# Shaping a minibinder against a bacterial dehydratase

A tyrosine stands out on one strand of this target, offering both an aromatic face and a hydrogen-bonding hydroxyl. The protein is 3-hydroxyacyl-[acyl-carrier-protein] dehydratase from Bacillota, an enzyme of fatty acid synthesis, and the binder is a 91-residue minibinder.

Target sequence: MGMENIDIKAILPHRYPFLLVDRIVEVKKNEYVKCLKNVSNNEPFFSGHFPEKSIFPGVLLIEALAQVTGIMYAYEPNEDTESLIGYLAGIKSMRFYRLITPGDQIILESTCKMTWDNIIEAEVTAYVGDELAAKGVIRVTKNDA

Starting binder sequence: GDDVVITFEVDVSELDAKKSEKESIKLIESFLILAVADFLLNNGEDIPDLEPTSTREGNRLVFTIDVNTSSDVDELKKYVQEKLDEYLKSQ

The predicted pose of the binder on its target:
């Protein structure tokens, strides 16, 4: 539980309805991050995806994994973390294994493979319980000051 | 699937005046990745390598994406173009 009091809004600039990370479980700057997202029927995108059956959009799962990777990049363990705008710069691959629906808790993980300049390349996974929901490799970049 | 090249042009006058061109390019590239990925997922495809690039040509930004897909390329381009147009208007 070691990260229970970290304010995600101090790390990421995203706000409702674009902030897709509920809690940081573990973070090691530029090495590894684990977060969670609880999925509820009240999510704003379910009215259009889909009226008959709520399914968490795969593209928003990709965005959530990018936000999680941004936390790993922006986090400063010994200083005040300043908010960082991170951008999805690329997908090397992404595969989806199951649907995500209301009541699911998504465990979002990102592991750094490589960094250079303002880019981090990370291997990412999303789990619901012990079931793999998505896996891939993405690149996230930050805005230069 | 087939390797296809898709381009999108944005007039610099359409950019958010509150942001630098460099920042706008990164936002549009990120948006294009997600819009292409969304189309592919809606068509039952896995997401291949997607890494847009951009160049400036006069008053236009030209974004290029190589996409490996079995989907109809005209449908993909139309879908992404409509989403891009909506995005730029919401700025």
């Amino acid at each position: 539980m070691g990260m229970e009091n970290i304010d995600i809004k101090a790390i990421l600039p995203h706000r409702y309805p674009f902030l897709l990370v509920d809690r940081i479980v573990e973070v090691k700057k530029n090495e590894y991050v684990k977060c969670l997202k609880n999925v509820s029927n009240n999510e704003p995108f379910f009215s259009g995806h889909f009226p008959e059956k709520s399914i968490f959009p795969g593209v928003l799962l990709i965005e959530a994994l990018a936000q999680v990777t941004g936390i790993m990049y922006a986090y400063e363990p010994n200083e005040d973390t300043e908010s960082l705008i991170g951008y999805l710069a690329g997908i090397k691959s992404m595969r989806f294994y199951r649907l995500i629906t209301p009541g699911d808790q998504i465990i979002l993980e990102s592991t750094c493979k490589m960094t250079w300049d303002n880019i981090i390349e990370a291997e990412v996974t999303a789990y619901v319980g012990d079931e793999l929901a998505a896996k891939g490799v993405i690149r996230v970049t930050k805005n230069d000051a | 699937g087939d390797d296809v090249v898709i381009t999108f042009e944005v007039d610099v006058s359409e950019l958010d005046a509150k942001k630098s061109e460099k920042e706008s390019i990164k936002l549009i590239e990120s948006f294009l990745i997600l819009a292409v990925a969304d189309f592919l997922l809606n068509n039952g495809e896995d997401i291949p390598d997607l890494e847009p690039t951009s160049t400036r040509e006069g008053n236009r930004l030209v974004f290029t994406i190589d996409v490996n897909t079995s989907s109809d390329v005209d449908e993909l381009k139309k879908y992404v173009q409509e989403k891009l147009d909506e995005y730029l208007k919401s700025q």

Every structure and outcome here is computed, with each effect reflecting how a modelled interface scores rather than any measurement.

The tyrosine is target Y87. The binder's first helix begins its contacts there, crosses target L88, and reaches V59 and I62 on a target helix. A binder loop then runs beside the target strand from I91 to F96, making backbone hydrogen bonds and salt bridges.

Each round applies substitutions to the binder and compares the result with the incumbent, the best design so far. Substitutions are carried forward only when the variant becomes the incumbent.

## Round 1

What happens with S30V in the helix and L50V in the loop?

Prediction: The pair scores below the incumbent. Binder V30 touches target Y87 as well as L88. Binder V50 keeps its backbone hydrogen bond to target I91 but loses the leucine's side-chain contact, while binder E51 settles against target G90. Either the lost packing or a branched residue in the helix could be the cost.

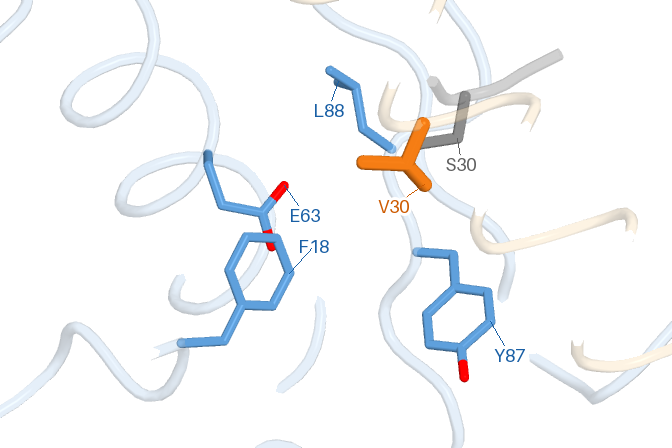
S30V near target Y87 and L88, with the old side chain gray, the new one orange and target residues blue. Here and below, any dashes link polar atoms that lie close in one sampled model; the text follows the consensus of the predictions, so the two can differ.

## Round 2

How does the binder respond to K22S in the helix and I47R in the loop?

Prediction: The modelled interface deteriorates sharply. Binder position 22 has no lasting contact in either form. Binder I47, however, rests on target I91 and M94 and bonds to the M94 backbone. Arginine gives this up and brings positive charge close to target R95, which also loses its salt bridge with binder D46. I47R is the likelier cause.

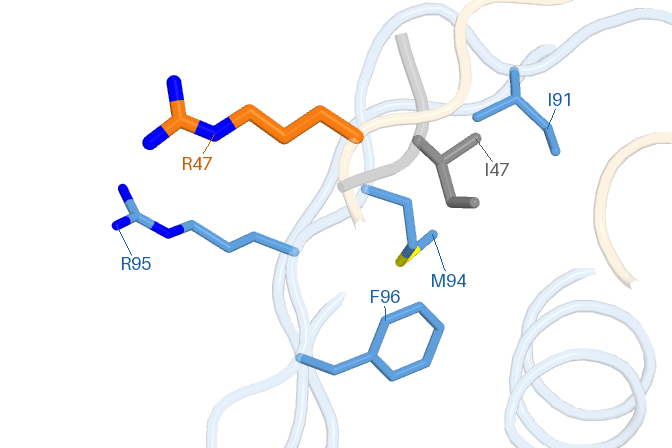
I47R among target I91, M94, R95 and F96.

## Round 3

What follows from S30D together with L50A?

Prediction: The variant is expected to bind far worse. It has no reliable placement on the target, so new contacts cannot be read. Aspartate would put a charge against the hydrophobic target L88, and alanine would remove most of the side chain lying on target I91. Either could contribute.

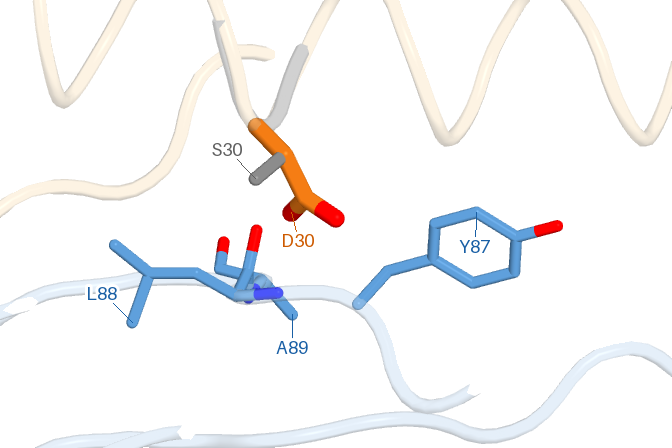
S30D laid onto the incumbent's pose, beside target Y87, L88 and A89.

## Round 4

How does S30A fare alongside the loop substitution D46Y?

Prediction: This design scores far below the incumbent. Binder A30 still touches target L88. Binder Y46 lies against target R95 but cannot form the aspartate's salt bridge, while binder E51 gains one with target K92. The lost charge pairing may matter, though these modest shifts do not fully explain so large a drop.

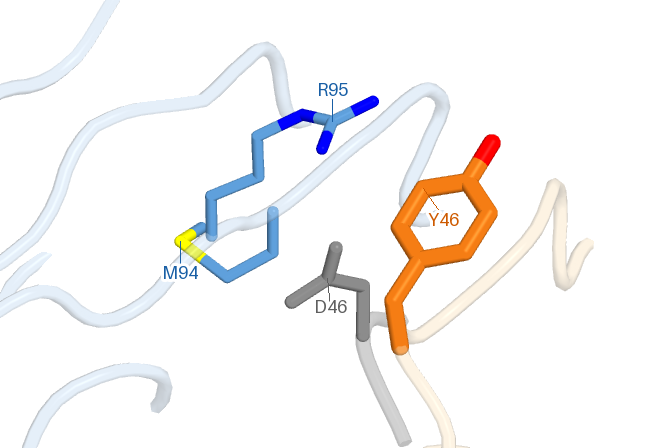
D46Y next to target M94 and R95.

## Round 5

What do the loop substitutions L50A and P52H do?

Prediction: They are strongly deleterious in the model, which cannot place the binder with any certainty. In the incumbent, binder L50 packs against target I91, and binder P52 only grazes target A89. Shrinking the leucine while removing the proline's rigidity may loosen the loop.

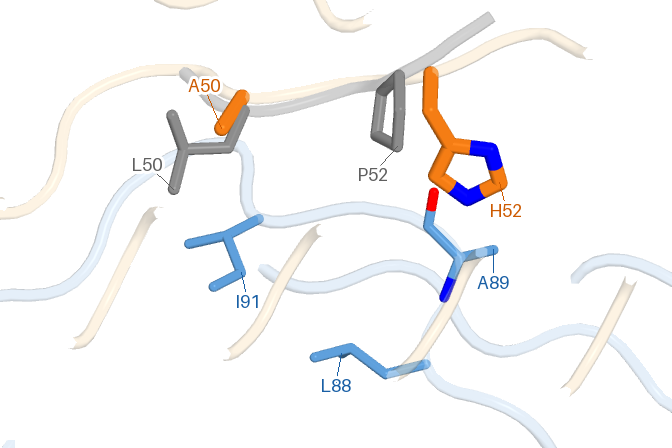
L50A and P52H near target L88, A89 and I91.

## Round 6

What is the effect of K26M in the helix with D49V in the loop?

Prediction: The combination is computed to be neutral, and the incumbent stays. Binder M26 keeps contact with target Y87 and T141 and adds N143, but drops the hydrogen bond to the target K142 backbone. Binder V49 merely leans on target K92, losing a backbone bond and a salt bridge. The binder's D46 salt bridge and I47 backbone bond also disappear.

Binder E51 takes over the charge pairing with target K92, which may compensate. Individual polar links appear to be negotiable.

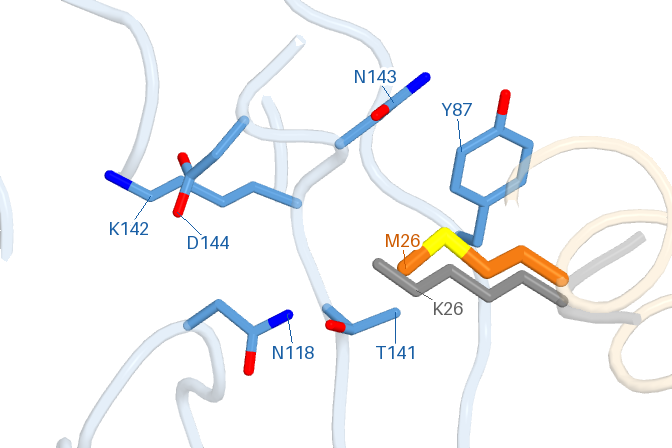
K26M beside target Y87, T141, K142 and N143.

## Round 7

How does L41H, in the helix, perform with L50V?

Prediction: The modelled interface improves, and this variant becomes the incumbent. Binder H41 keeps contact with target F96, ring against ring, but lets go of G58. As in round 1, binder V50 retains only its backbone bond to target I91, and binder E51 meets target G90. Binder I47 now reaches target F96 too.

Closer packing around that phenylalanine may explain the gain. Since L50V appears in both a loss and a gain, its partner seems to matter.

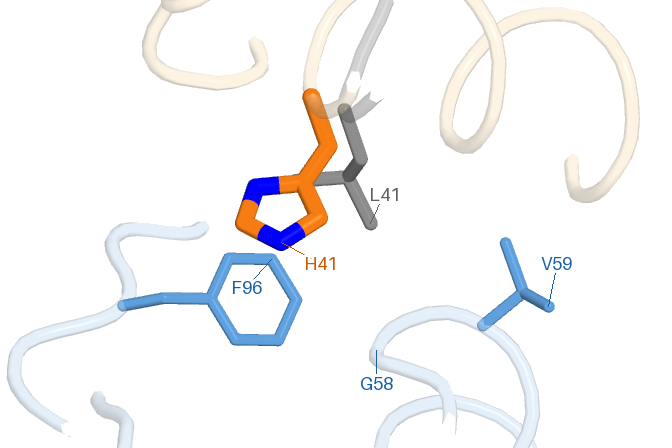
L41H near target G58, V59 and F96.

## Round 8

What comes of two helix substitutions, K26F and L34I?

Prediction: The design is predicted to bind much worse. Binder F26 stays on target Y87 and adds N143, while binder I34 keeps target I62 and L88 and adds V59. The contacts do not explain the loss. A rigid ring or a side chain branched near the backbone might fit poorly even while touching more of the target.

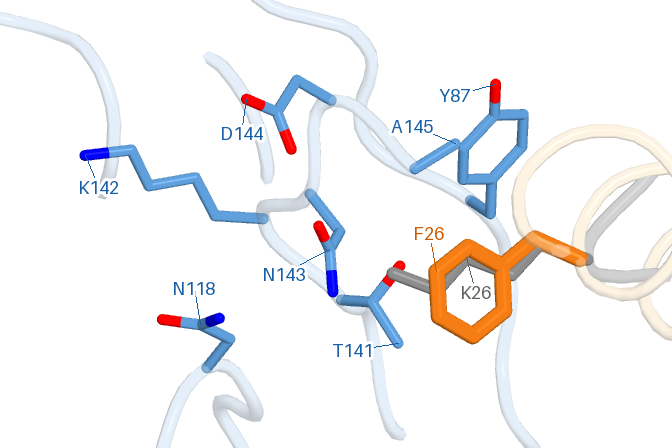
K26F near target Y87, T141 and N143.

## Round 9

How do the neighboring loop substitutions D46V and I47F turn out?

Prediction: The variant falls far below the incumbent, with no dependable binding arrangement. Valine removes the charge that pairs with target R95. Phenylalanine is hydrophobic, like the isoleucine it replaces, but may be too bulky for the space among target I91, M94 and F96.

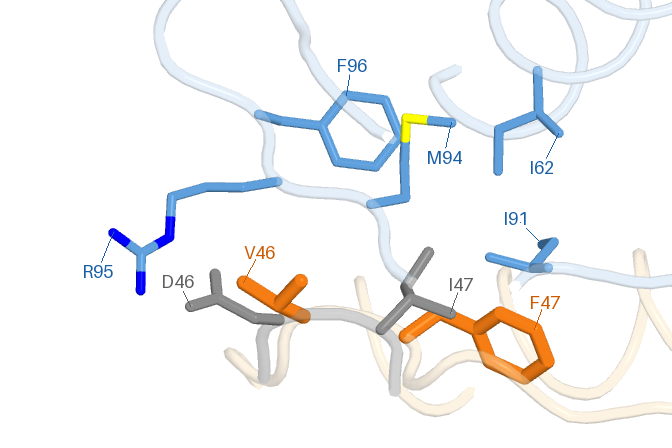
D46V and I47F laid onto the incumbent's pose, near target I91, M94, R95 and F96.

## Round 10

What about I47V combined with V50K?

Prediction: The pair is expected to be very harmful, and the binder's position becomes uncertain. Valine is one carbon shorter than isoleucine and may underfill the hollow beside target M94 and F96. Lysine adds charge where the binder's backbone bonds to the nonpolar target I91. The two effects cannot be separated.

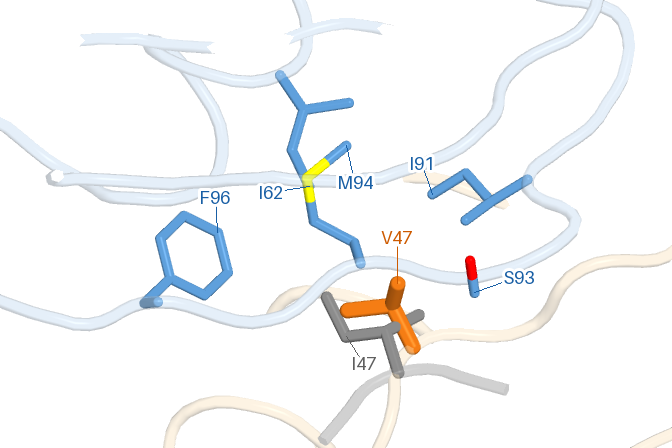
I47V laid onto the incumbent's pose, among target I91, M94 and F96.

## Round 11

What results from I33M and L34E in the helix?

Prediction: The modelled interface deteriorates severely, leaving no trustworthy pose. In the incumbent, binder I33 covers target L88, A89 and I91, and binder L34 covers target I62 and L88. Glutamate would carry a charge into this greasy patch, a plausible penalty, though the more flexible methionine may share responsibility.

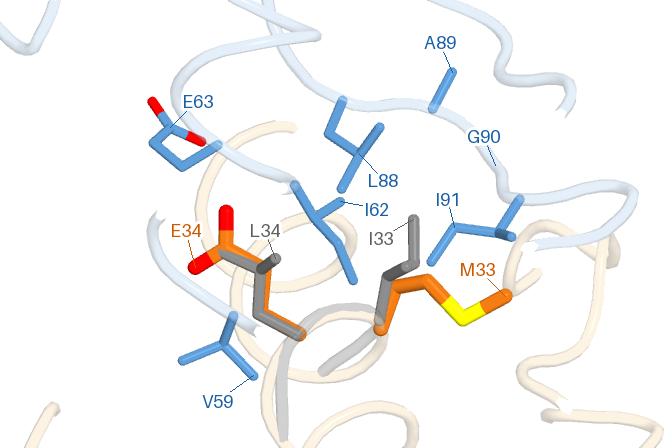
I33M and L34E laid onto the incumbent's pose, near target V59, I62, L88 and I91.

## Round 12

How do S30D and L34I behave together?

Prediction: Binding is predicted to be far worse, and the model settles on no clear arrangement. Both binder positions normally touch target L88. Each substitution has already appeared in a large loss with another partner, so both the charge at 30 and the altered branching at 34 remain suspects.

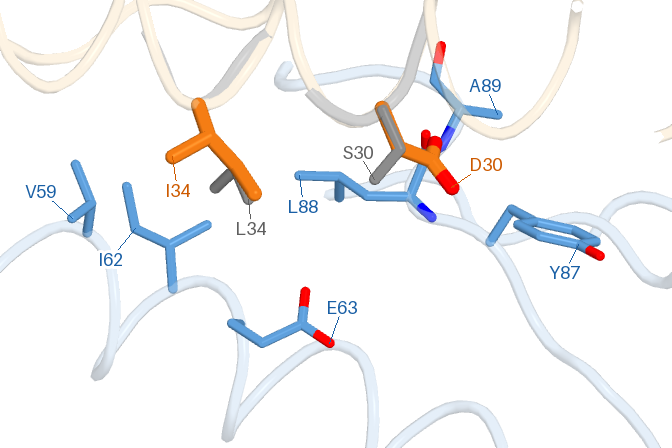
S30D and L34I laid onto the incumbent's pose, near target I62, Y87 and L88.

## Round 13

What happens when K22R accompanies I47T?

Prediction: The design scores well below the incumbent and cannot be placed reliably. Binder K22 only brushes target D144, and arginine preserves its charge. Threonine makes the bigger chemical change, putting a smaller, polar side chain among target I91, M94 and F96. The results so far suggest that this spot wants both the shape and the oiliness of isoleucine.

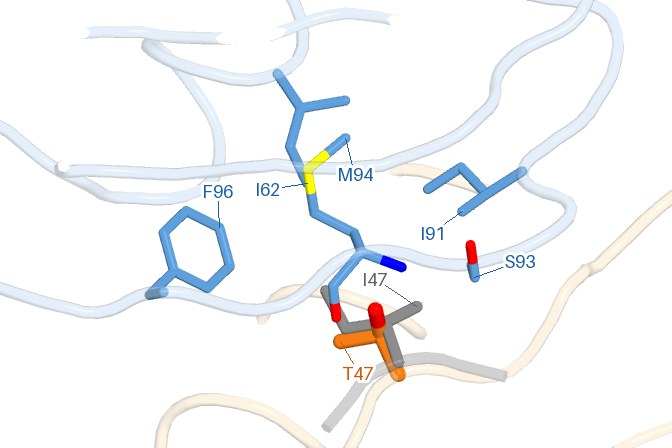
I47T laid onto the incumbent's pose, among target I91, M94 and F96.

## Round 14

What is the effect of P48K and S70D, both in loops?

Prediction: They are computed to be harmless, with no gain, so the incumbent remains. Binder position 48 skims target I91, K92 and S93 as either residue, and position 70 makes no steady contact. Binder D49 gains a backbone bond to target I91, while binder D46 and D49 lose some packing. These peripheral positions probably have room for charge.

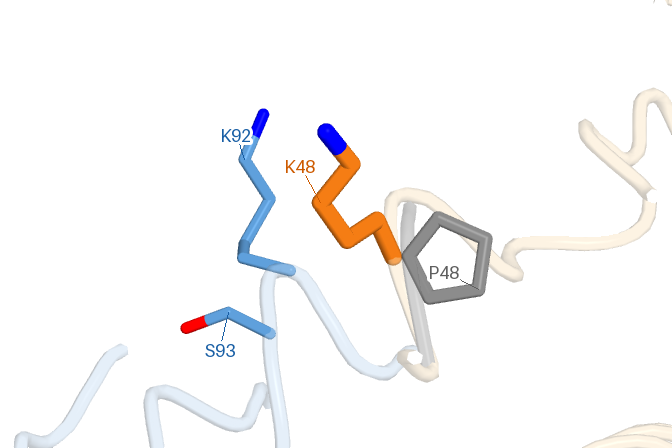
P48K beside target K92 and S93.

## Round 15

How does the loop respond to D49N and V50F?

Prediction: The modelled interface deteriorates. Binder N49 keeps its backbone bond and packing with target K92 but exchanges the salt bridge for a hydrogen bond to target R139. Binder F50 adds side-chain contact with target I91, while binder E51 leaves target G90. The lost salt bridge may count here, where no replacement appears as it did in round 6, or the ring may displace the loop.

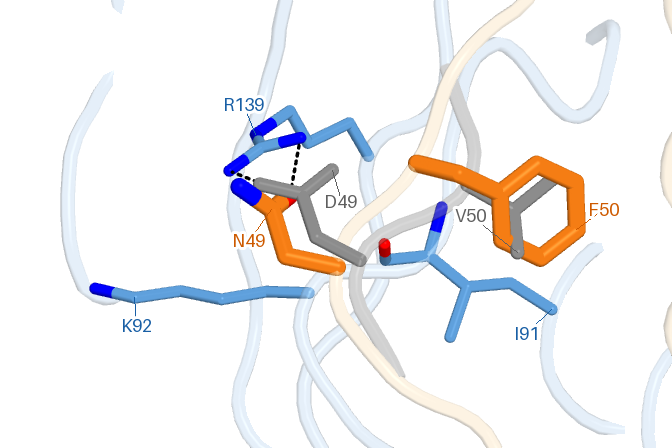
D49N and V50F near target I91, K92 and R139.

## Round 16

What do the helix substitutions L27I and H41W bring?

Prediction: The variant is predicted to bind better and becomes the incumbent. Binder I27 rests on target Y87, as leucine did. Where histidine touched only target F96, binder W41 spreads across target H49, P57, G58, F96 and L99. Along the helix, binder E23 gains packing on target Y87, S30 bonds to the target L88 backbone, and L34 reaches target V59.

The broad indole ring filling this pocket is the likelier source of the gain, although it is not tested alone.

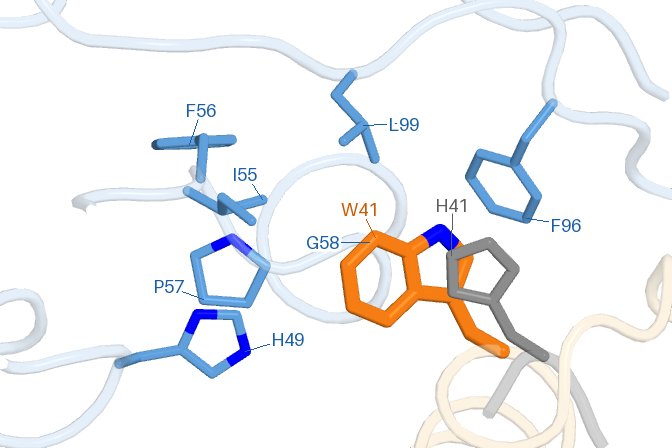
H41W among target H49, P57, G58, F96 and L99.

## Round 17

How does K26P fare with W41H?

Prediction: This pair scores below the incumbent. Binder H41 again touches only target F96. Binder P26 scarcely reaches target Y87 and loses the lysine's contacts with target T141 and K142, while binder E23 loses its hold on the tyrosine. A less filled pocket and a proline disturbing the helix are both reasonable explanations.

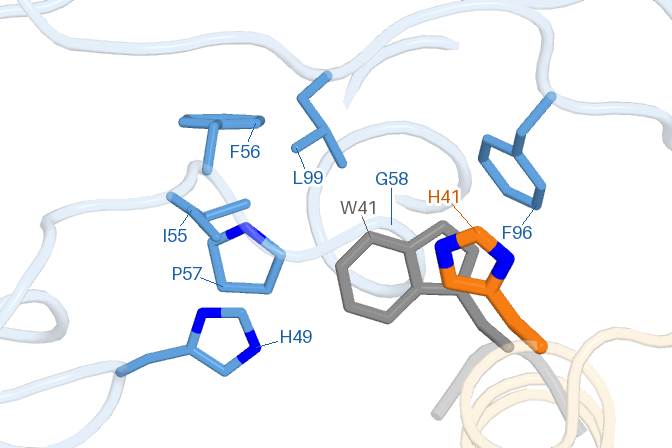
W41H among target H49, P57, G58, F96 and L99.

## Round 18

What follows from D49Q and E51Y in the loop?

Prediction: Together they are strongly deleterious in the model. Binder Q49 keeps only the backbone bond to target K92. Binder Y51 spreads over target G90, I91, K92 and R139 and hydrogen-bonds to the arginine, but the salt bridges to both K92 and R139 are gone. Extra packing apparently cannot replace negative charge along this basic edge.

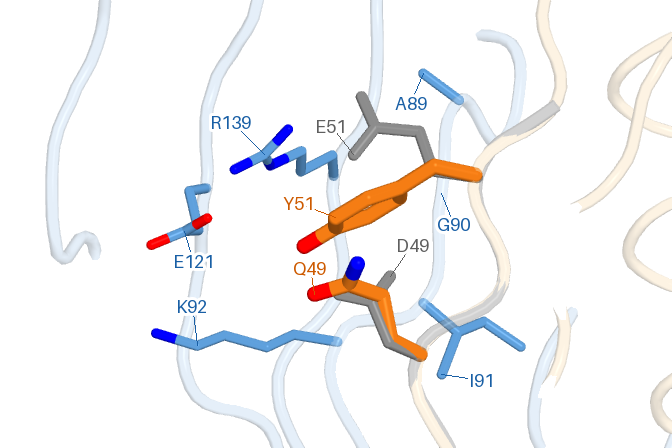
D49Q and E51Y near target G90, I91, K92 and R139.

## Round 19

What changes with E14Q in a loop and I27A in the helix?

Prediction: The variant scores about level with the incumbent, which is retained. Binder position 14 makes no regular contact. Binder A27 still touches target Y87, and binder S30 now does too. Size at position 27 seems to matter little, which supports the inference that tryptophan drives the gain in round 16.

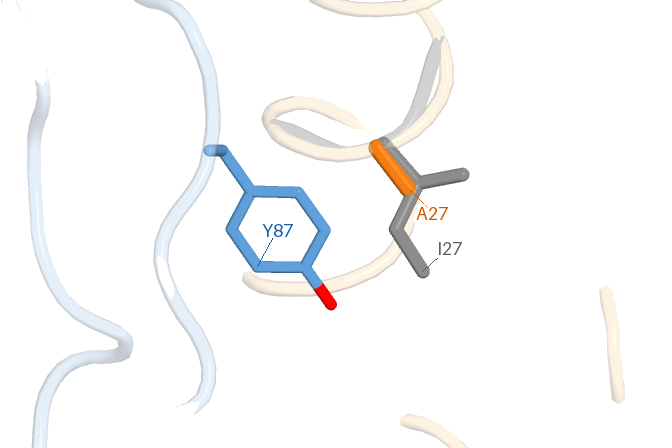
I27A against target Y87.

## The best design and what the target wants

The best design is the round 16 variant, which carries L27I, L41W and L50V. It scores above the start, and its interface is modelled with confidence.

Final binder sequence: GDDVVITFEVDVSELDAKKSEKESIKIIESFLILAVADFLWNNGEDIPDVEPTSTREGNRLVFTIDVNTSSDVDELKKYVQEKLDEYLKSQ

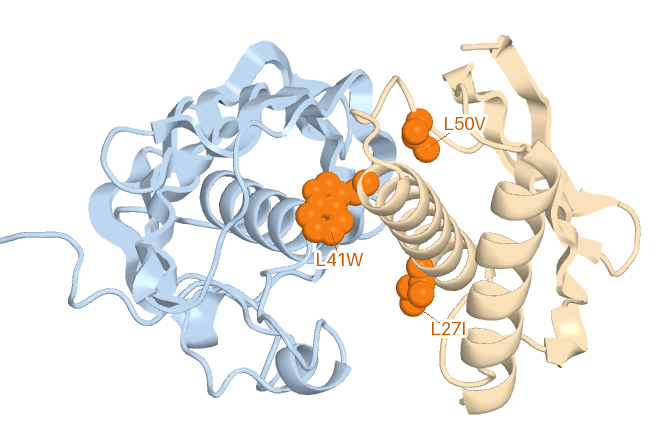
The final complex, with the target pale blue, the binder pale orange and side chains that differ from the start as orange spheres.

Because the substitutions come in pairs, advice about single positions is inferred. The predictions favor a large aromatic residue at binder position 41, with tryptophan filling the pocket of target H49, P57, G58, F96 and L99. They also favor isoleucine at binder position 47, against target I91, M94 and F96. Every variant with a larger, smaller, polar or charged residue there scores far worse.

Along the binder helix, the predictions favor I33 and L34 on the hydrophobic patch around target L88, and a small, uncharged serine at 30. Binder E23, K26 and I27 surround target Y87. Methionine at 26 and alanine at 27 appear tolerated, whereas phenylalanine and proline at 26 occur only in poorer designs.

In the binder loop, they favor backbone pairing with the target strand, valine or leucine at 50, and acidic residues at 46, 49 and 51 facing target R95, K92 and R139. The features to avoid are charge on the hydrophobic patch, a positive residue at binder position 47, and removal of both acids at 49 and 51, even in exchange for more packing.